User: How does this minibinder sit on its target, a bacterial DinB-like domain-containing protein?

Target: MSDELVSTVRAAVESTLREQHQVLRELVQGLSPAVLNWSPGPEMNTIAVLVAHLLDAERYLVAAALGEVVERDRERWFRYEAPSALALLELIDQTEQETSERLTRLTGDALAREWSPPNDRLGRRFSGMRWLLHAIQHNREHIGQALLTRQLAAQGGIG

Starting design: DDDDDDEEEEERRKKLIKLFVKYQYKMVVEVFIKFLKRIIKLFFENGKPNPEDIEELFEFIKEILKFMKRQFKRFKNGKFFDDDDD

Co-folded model of the target and the binder:
Amino acid sequence: MSDELVSTVRAAVESTLREQHQVLRELVQGLSPAVLNWSPGPEMNTIAVLVAHLLDAERYLVAAALGEVVERDRERWFRYEAPSALALLELIDQTEQETSERLTRLTGDALAREWSPPNDRLGRRFSGMRWLLHAIQHNREHIGQALLTRQLAAQGGIG
Amino acid sequence: DDDDDDEEEEERRKKLIKLFVKYQYKMVVEVFIKFLKRIIKLFFENGKPNPEDIEELFEFIKEILKFMKRQFKRFKNGKFFDDDDD
């Protein structure tokens, strides 16, 4: 893959993820812990869980695109309770910085090479490009779920 | 009497969930359309690419379109919101 196409892909992915991170900041800004940790029903995720989980998954999926292995405690984030909106804003900032740094190492070989992280729960074997598209898609789905959850909390008078 | 109210509320909830899933799929499609536009804009911003680079871009766009087709298949098969593999 040409250096020009790799540079284009790196920039487009970074810009797209930064926009998603900004939506997340606006989503959580000013919300109380009661709203952040409110569940619309049994076995439904809170805003805090959705945001923390998607940030953890982004770290994993972007690393997979580079052929890098990251350890994760996926189940911890499904039990996460946010003490404040600031805690989530700090997680967003930390993830954004880590993703930006990782993307500087993106290569044409990584984008084209099919690879499965040895710790992938499902043994998925994707190209680096497909891992990145998957990260963008997964973020968008959970952002949508978090936005709906916030709307339901507001309609229920959770403050 | 209470059972009727519960059934009516459950049907309303099911309708809202179906509508939400449709909008969520639409938003996923829109992020990838925007991603494609961004790729094209940046690729041509640096001058006139040679024919080999243009062929490579077309193959790359094909891969993005295949990915979007997989998301449509997930949506049609009712799997778009079920499991979180990640």
């Amino acid at each position: 893959m040409s250096d020009e196409l790799v540079s284009t892909v790196r920039a487009a992915v970074e810009s797209t993820l930064r926009e998603q991170h900004q939506v997340l900041r606006e989503l959580v800004q000013g919300l109380s812990p009661a709203v952040l940790n409110w569940s619309p029903g049994p076995e439904m995720n809170t805003i805090a869980v959705l945001v923390a989980h998607l940030l953890d998954a982004e770290r994993y999926l972007v690393a997979a695109a580079l052929g890098e292995v990251v350890e994760r405690d996926r189940e911890r984030w499904f039990r996460y309770e946010a003490p404040s909106a600031l805690a989530l804003l700090e997680l967003i900032d930390q993830t954004e910085q880590e993703t930006s740094e990782r993307l500087t190492r993106l290569t044409g070989d990584a984008l084209a090479r099919e690879w499965s992280p040895p710790n992938d729960r499902l043994g998925r074997r994707f190209s680096g490009m497909r891992w990145l598209l998957h990260a963008i898609q997964h973020n968008r789905e959970h952002i949508g779920q978090a936005l709906l959850t916030r709307q339901l909390a507001a309609q229920g008078g959770i403050g | 009497d209470d059972d009727d109210d519960d059934e009516e509320e459950e049907e309303r909830r099911k309708k809202l969930i179906k509508l939400f899933v449709k909008y969520q799929y639409k938003m996923v499609v829109e992020v990838f359309i925007k991603f494609l536009k961004r790729i094209i804009k940046l690729f041509f911003e640096n001058g006139k690419p040679n024919p080999e680079d243009i062929e490579e871009l077309f193959e790359f766009i094909k891969e993005i379109l295949k990915f979007m087709k997989r998301q449509f298949k997930r949506f049609k098969n009712g799997k778009f919101f079920d499991d979180d593999d990640d």

Expert: Two binder helices lie across the target's helices. On the first, Phe35 nestles among target Ala12, Val13, Met129, Leu133 and Ile136. On the second, Phe67 covers target Arg130, Leu133, His134 and Gln137. An acidic tail reaches the target's His53, His138 and His142. All structures and binding effects here are model predictions, and experiments might show something different. Each step is compared with the reference, the best design so far.

User: What happens with asparagine in place of Gln24, leucine in place of Phe35, and histidine in place of both Phe60 and Phe67?

Expert: The variant comes out far behind in the prediction. Leu35 keeps only target Ala12 from its hydrophobic patch, His60 loses target Val9, and His67 hardly reaches the surface. Lost aromatic packing is a likely cause, though no mutation is isolated.

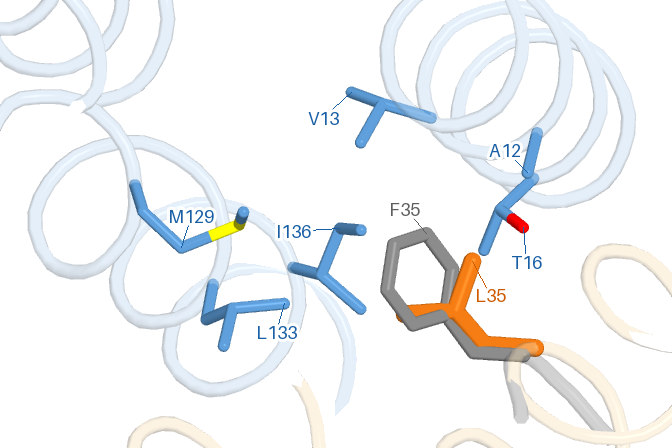
Leucine (orange) in place of Phe35 (gray), with target residues including Ala12, Met129 and Ile136 in blue. Only one of the repeated predictions is pictured each time, with dashes for its possible hydrogen bonds; a bond that most other predictions lack is treated as absent in the text.

User: What about glutamine in place of Asp53, arginine in place of Glu56, and leucine in place of both Phe67 and Phe80?

Expert: This underperforms in silico. Position 56 gives up its hydrogen bonds to target Ser2, Leu67 retains only target Leu133, and Leu80 in the tail merely grazes target Glu141. These losses may outweigh removing Asp53's negative charge from beside target Glu4.

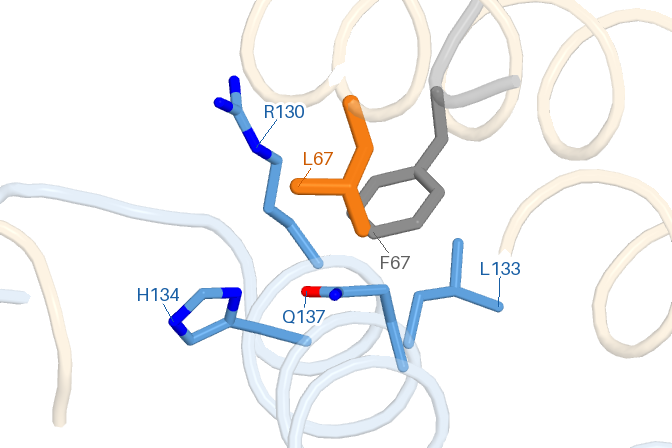
Leucine in place of Phe67, beside target Arg130, Leu133, His134 and Gln137.

User: And lysine in place of Leu42, glycine in place of Glu56, glutamate in place of Phe67 and phenylalanine in place of Asp85?

Expert: The predicted effect is negative. Glu67 forms a salt bridge with target Arg130, and Phe85 meets target His53, Phe78 and His142. However, Lys42 leaves target Ala11 and Ala12, while Gly56 loses target Ser2 and may loosen the second helix.

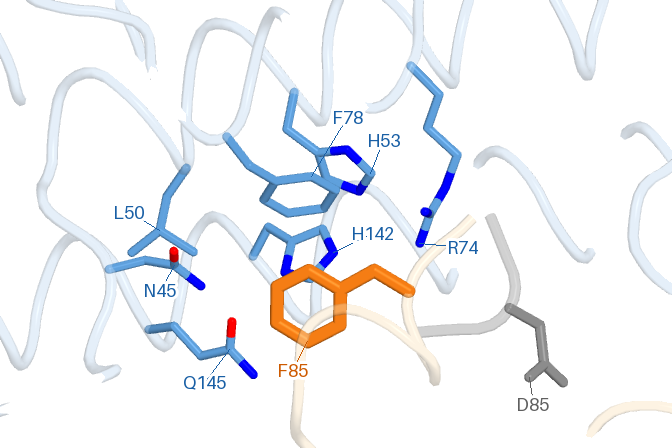
Phenylalanine in place of Asp85, near target His53, Phe78 and His142.

User: How about tyrosine in place of Val28, leucine in place of Ile64 and valine in place of Asp86?

Expert: That is expected to be a much weaker binder. At the tail's tip, valine cannot keep aspartate's salt bridge to target Arg124 or hydrogen bond to target His134. Tyr28 loses target Arg140, while Leu64 still rests on target Leu133.

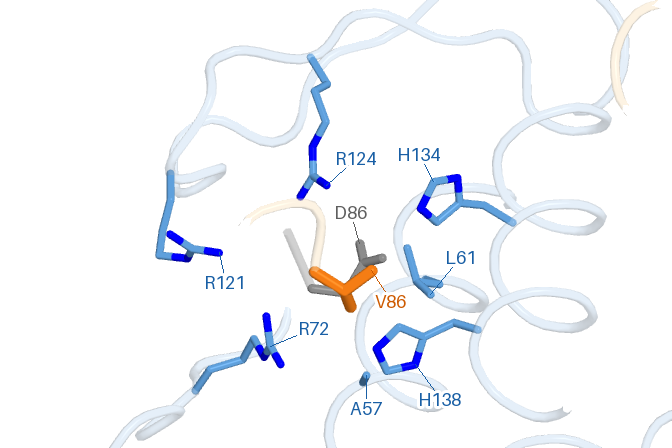
Valine in place of Asp86, with target Leu61, Arg124 and His134.

User: What follows from tyrosine in place of Asp53, arginine in place of Ile64 and phenylalanine in place of binder Arg74?

Expert: It underperforms heavily in silico. No reliable placement emerges, so the new contacts are unknown. Plausibly, arginine suits target Leu133 less than isoleucine does, and phenylalanine cannot replace the salt bridge to target Glu141.

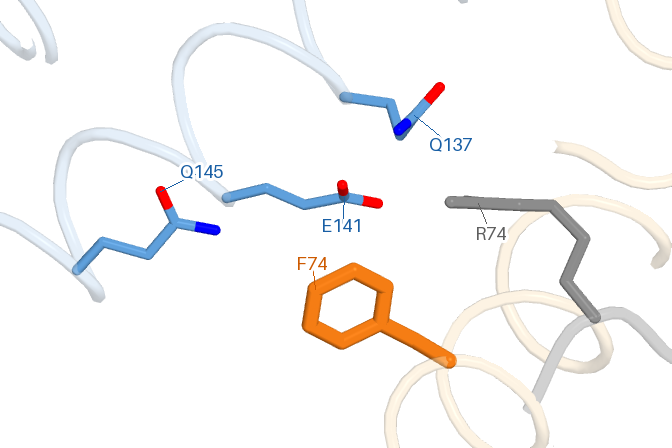
Phenylalanine in place of binder Arg74, overlaid on the reference pose near target Gln137, Glu141 and Gln145.

User: Suppose there is asparagine in place of Gln24, glutamine in place of Leu42, phenylalanine in place of Ile64 and lysine in place of binder Arg74?

Expert: This step comes out behind in the prediction. Lys74 keeps the charge but loses the bridge to target Glu141, perhaps for lack of arginine's reach. Gln42 trades packing on target Ala11 and Ala12 for a hydrogen bond to the latter's backbone. Positions 24 and 64 keep their partners.

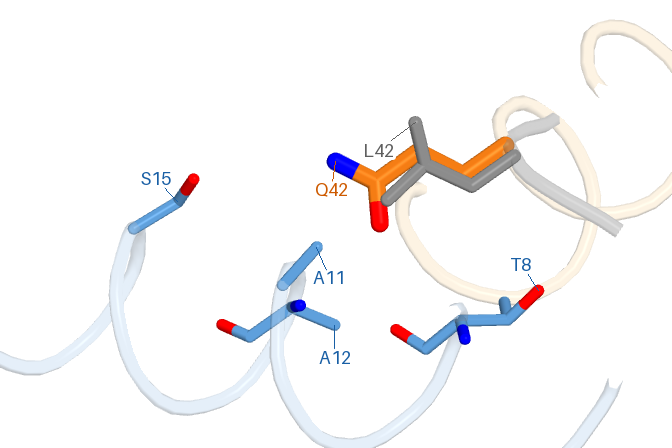
Glutamine in place of Leu42, facing target Thr8, Ala11, Ala12 and Ser15.

User: What about isoleucine in place of Phe32, phenylalanine in place of Ile39 and leucine in place of Glu56?

Expert: The predicted effect is strongly negative, and the pose is too uncertain to explain it. In the reference, Phe32 covers target Leu133 and Ile136, Ile39 meets target Val9, and Glu56 makes hydrogen bonds to target Ser2 that a leucine side chain cannot supply.

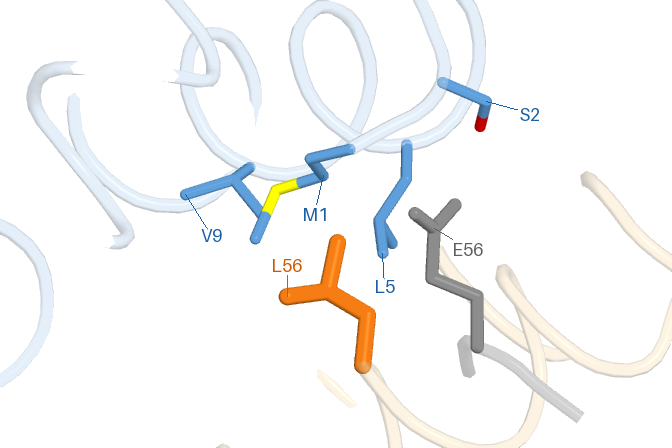
Leucine in place of Glu56, superimposed on the reference pose beside target Met1, Ser2 and Leu5.

User: And asparagine in place of Gln24, glutamine in place of Arg70 and lysine in place of binder Arg74?

Expert: A weaker binder is expected. Gln70 turns a like-charge encounter with target Arg130 into a hydrogen bond, which looks helpful. Yet Lys74 again lets go of target Glu141. That may be the cost, although Asn24, still against that glutamate, accompanies it both times.

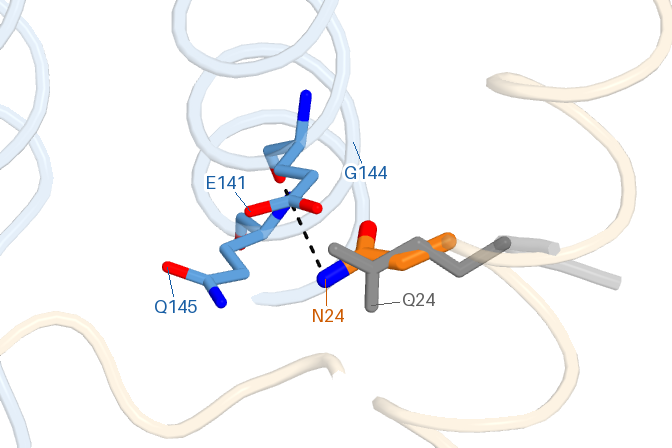
Asparagine in place of Gln24, near target Glu141, Gly144 and Gln145.

User: What of aspartate in place of Phe20, threonine in place of Gln24, tryptophan in place of Ile64 and glutamine in place of Phe67?

Expert: In the prediction, it falls far behind. Asp20 hydrogen-bonds to target Gln145 but abandons target Leu148. Gln67 bonds to target His134 but leaves target Arg130 and Gln137. With positions 24 and 64 keeping their partners, the new polar bonds seem poor compensation for the rings.

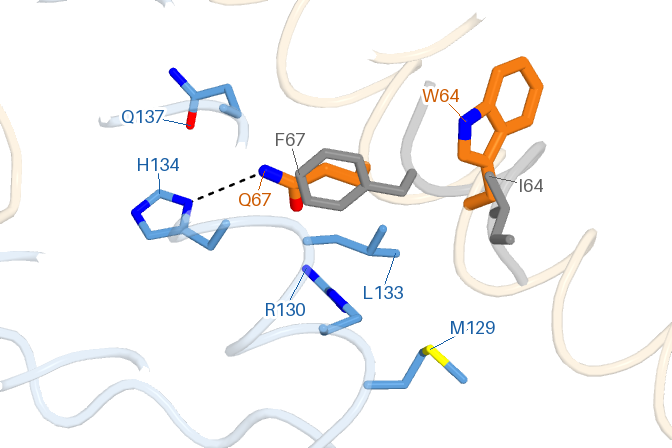
Glutamine in place of Phe67 and tryptophan in place of Ile64, around target Leu133 and His134.

User: How about proline in place of Glu7, threonine in place of Gln24, phenylalanine in place of Leu42 and glutamine in place of Asn46?

Expert: This outperforms the starting design in silico, and all four mutations enter the reference. Thr24 adds target Gly144 and Gln145, Phe42 spreads onto target Thr8 and Ser15, and Gln46 hydrogen-bonds to target Thr8 and the Glu4 backbone, where asparagine has no lasting contact. Pro7 stays off the interface. Broader coverage by the first helix probably helps, but the credit is shared.

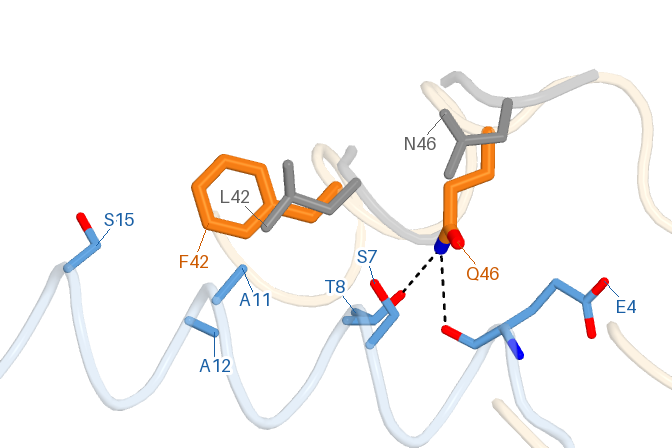
Phenylalanine in place of Leu42 and glutamine in place of Asn46, along target Glu4, Thr8 and Ser15.

User: What happens with glutamine in place of Lys34, tryptophan in place of Ile39 and leucine in place of Phe60?

Expert: It underperforms the new reference in silico. Gln34 forfeits the salt bridge to target Glu19, and Leu60 keeps target Met129 but loses Met1, Leu5 and Val9. Trp39 adds a hydrogen bond to target Thr8, though its bulk may be awkward there.

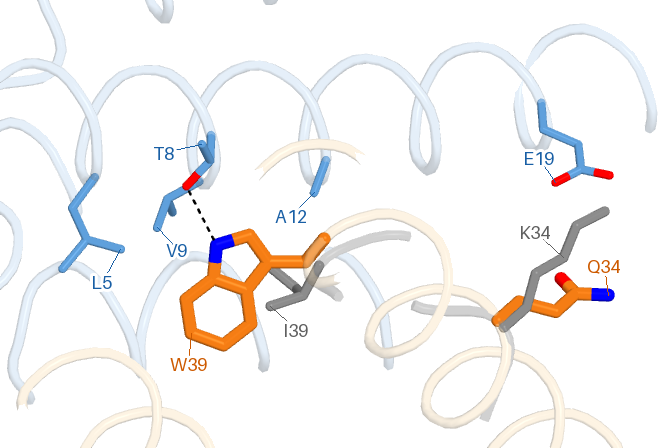
Tryptophan in place of Ile39 and glutamine in place of Lys34, with target Thr8, Val9 and Glu19.

User: And tyrosine in place of both Asp1 and Lys79, valine in place of Ile39 and tryptophan in place of Phe60?

Expert: A far weaker binder is expected. The smaller Val39 loses packing against target Thr8, Val9 and Ala12, possibly leaving a gap. Trp60 preserves phenylalanine's partners, and neither tyrosine engages the target steadily.

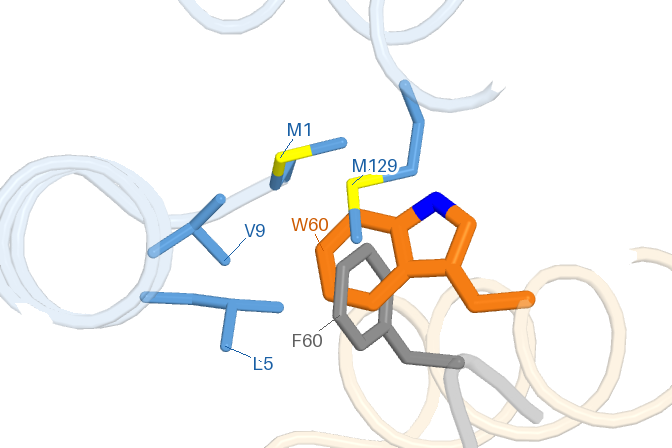
Tryptophan in place of Phe60, among target Met1, Leu5, Val9 and Met129.

User: What about asparagine in place of Asp1, tyrosine in place of Ile39, and arginine in place of both Glu56 and Phe60?

Expert: Here the predicted effect is negative. Arg56 loses target Ser2 and Arg60 loses target Leu5 and Val9, suggesting that this largely hydrophobic patch accommodates arginine poorly. Tyr39 keeps isoleucine's partners, and Asn1 remains uninvolved.

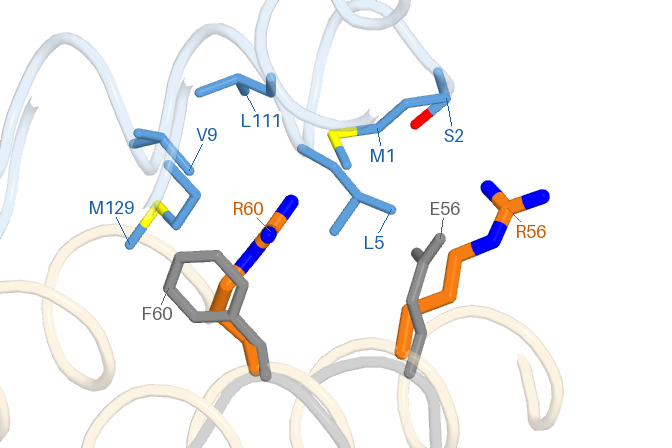
Arginine in place of both Phe60 and Glu56, near target Ser2, Leu5 and Met129.

User: Suppose there is methionine in place of Phe20, glutamine in place of Met27 and valine in place of Leu57?

Expert: The design comes out far behind in the prediction. Met20 loses target Leu152, while Gln27 holds target Arg140 but leaves Gly144 and Leu147. Val57 settles against target Leu5, apparently too little to offset the first helix's thinner hydrophobic cover.

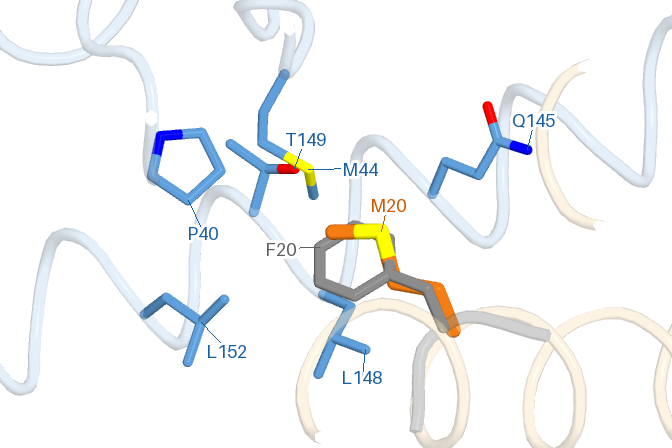
Methionine in place of Phe20, beside target Met44, Leu148 and Leu152.

User: What of methionine in place of Val28, glutamate in place of Phe35, and lysine in place of both Glu56 and binder Arg74?

Expert: It greatly underperforms in silico, with no dependable pose. Putting a charge into Phe35's hydrophobic site is one plausible cause. The reference's bonds to target Ser2 and Glu141 are also at risk.

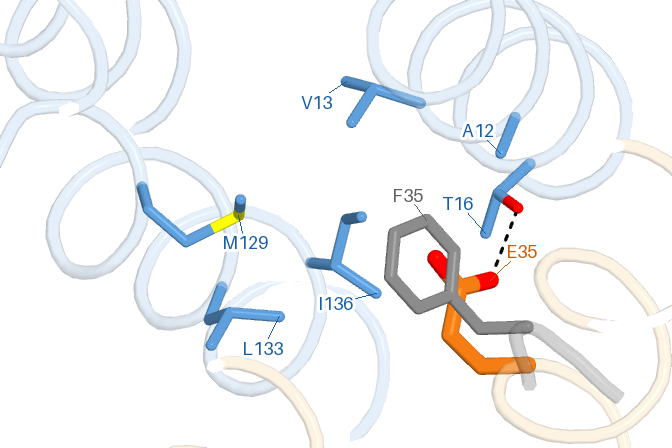
Glutamate in place of Phe35, with target Val13, Met129, Leu133 and Ile136.

User: And lysine in place of Arg38, methionine in place of Ile39 and asparagine in place of Asp86?

Expert: This comes out ahead in the prediction, so all three join the reference. Lys38 preserves the bridge to target Glu19 and exchanges a bond to target Thr16 for packing on Ala12. Met39 covers the same residues as isoleucine, and Asn86 holds target Arg124 by a hydrogen bond instead of a salt bridge. Elsewhere, Phe60 gains target Leu111. These modest shifts do not clearly explain the gain.

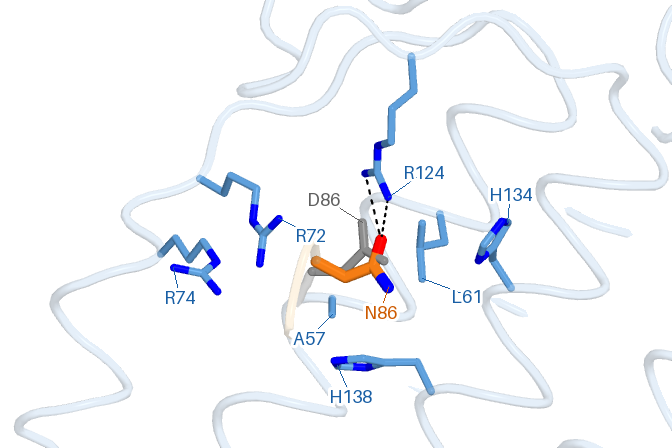
Asparagine in place of Asp86, near target Leu61, Arg124 and His138.

User: How about leucine in place of both Phe32 and Phe60, and alanine in place of Glu56?

Expert: The prediction is essentially level, and the reference stays. Leu32 only brushes target Leu133 and Ile136, Ala56 loses target Ser2, and Leu60 drops target Val9 and Leu111. New links from Asp53 to target Ser2 and Lys34 to target Glu19 may compensate. This cautions against blaming earlier setbacks on these positions alone.

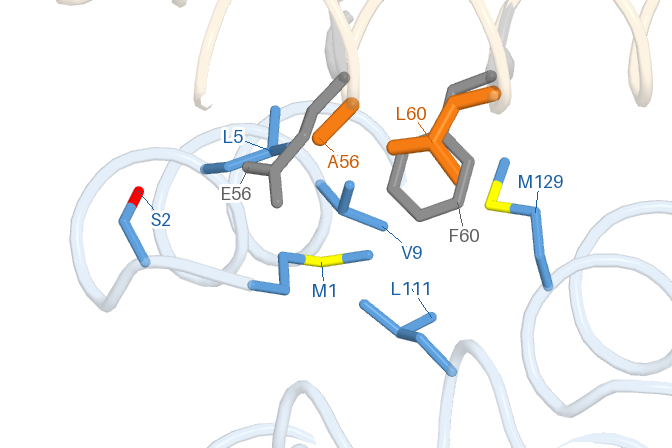
Leucine in place of Phe60 and alanine in place of Glu56, by target Ser2, Leu5 and Val9.

User: What happens with isoleucine in place of both Val28 and Val31, and leucine in place of Phe35?

Expert: It is expected to be a much weaker binder. Leu35 loses target Met129 and Leu133, Ile28 shifts from target Arg140 and Glu141 to Gln137, and Ile31 adds target Thr16. Leucine again seems too small to span Phe35's site, though the bulkier neighbours may contribute.

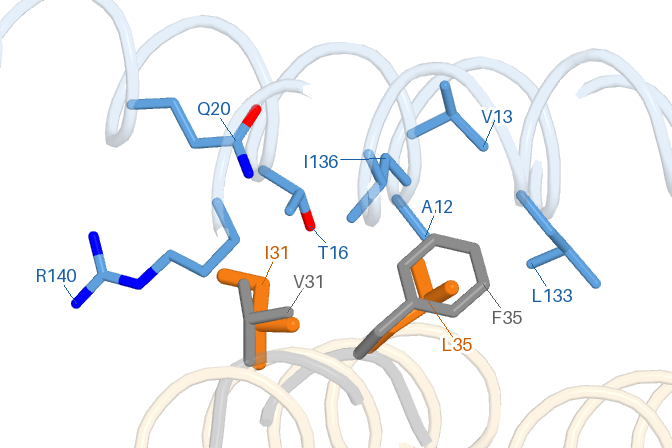
Leucine in place of Phe35 and isoleucine in place of Val31, facing target Thr16, Leu133 and Ile136.

User: Which design is best overall?

Expert: The one carrying Pro7, Thr24, Lys38, Met39, Phe42, Gln46 and Asn86, which far outperforms the start in silico.

Its sequence: DDDDDDPEEEERRKKLIKLFVKYTYKMVVEVFIKFLKKMIKFFFEQGKPNPEDIEELFEFIKEILKFMKRQFKRFKNGKFFDDDDN

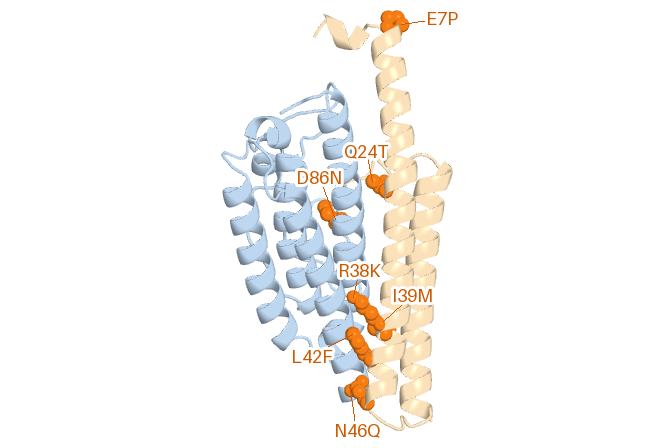
The final complex, with the target pale blue, the binder pale orange and side chains that differ from the start as orange spheres.

User: What does this target want from a binder?

Expert: The predictions favor a long hydrophobic face with polar edges, though grouped mutations make each preference an inference. Phenylalanine suits binder position 35, spanning target Val13 and Leu133, position 20 against target Leu148, and position 67 beside target His134. Met27, compact Val28, Ile64, and methionine or isoleucine at 39 fill out that face, while Thr24, Phe42 and Gln46 extend its coverage.

At the edges, they favor binder Arg74 for target Glu141, a positive residue at 38 for target Glu19, and asparagine or aspartate at 86 for target Arg124. Positions 32, 56 and 60 can tolerate some trimming. The predictions disfavor designs that replace the rings at 20, 35 or 67 with smaller or polar side chains, put arginine at 60 or 64, or make the tail's tip hydrophobic.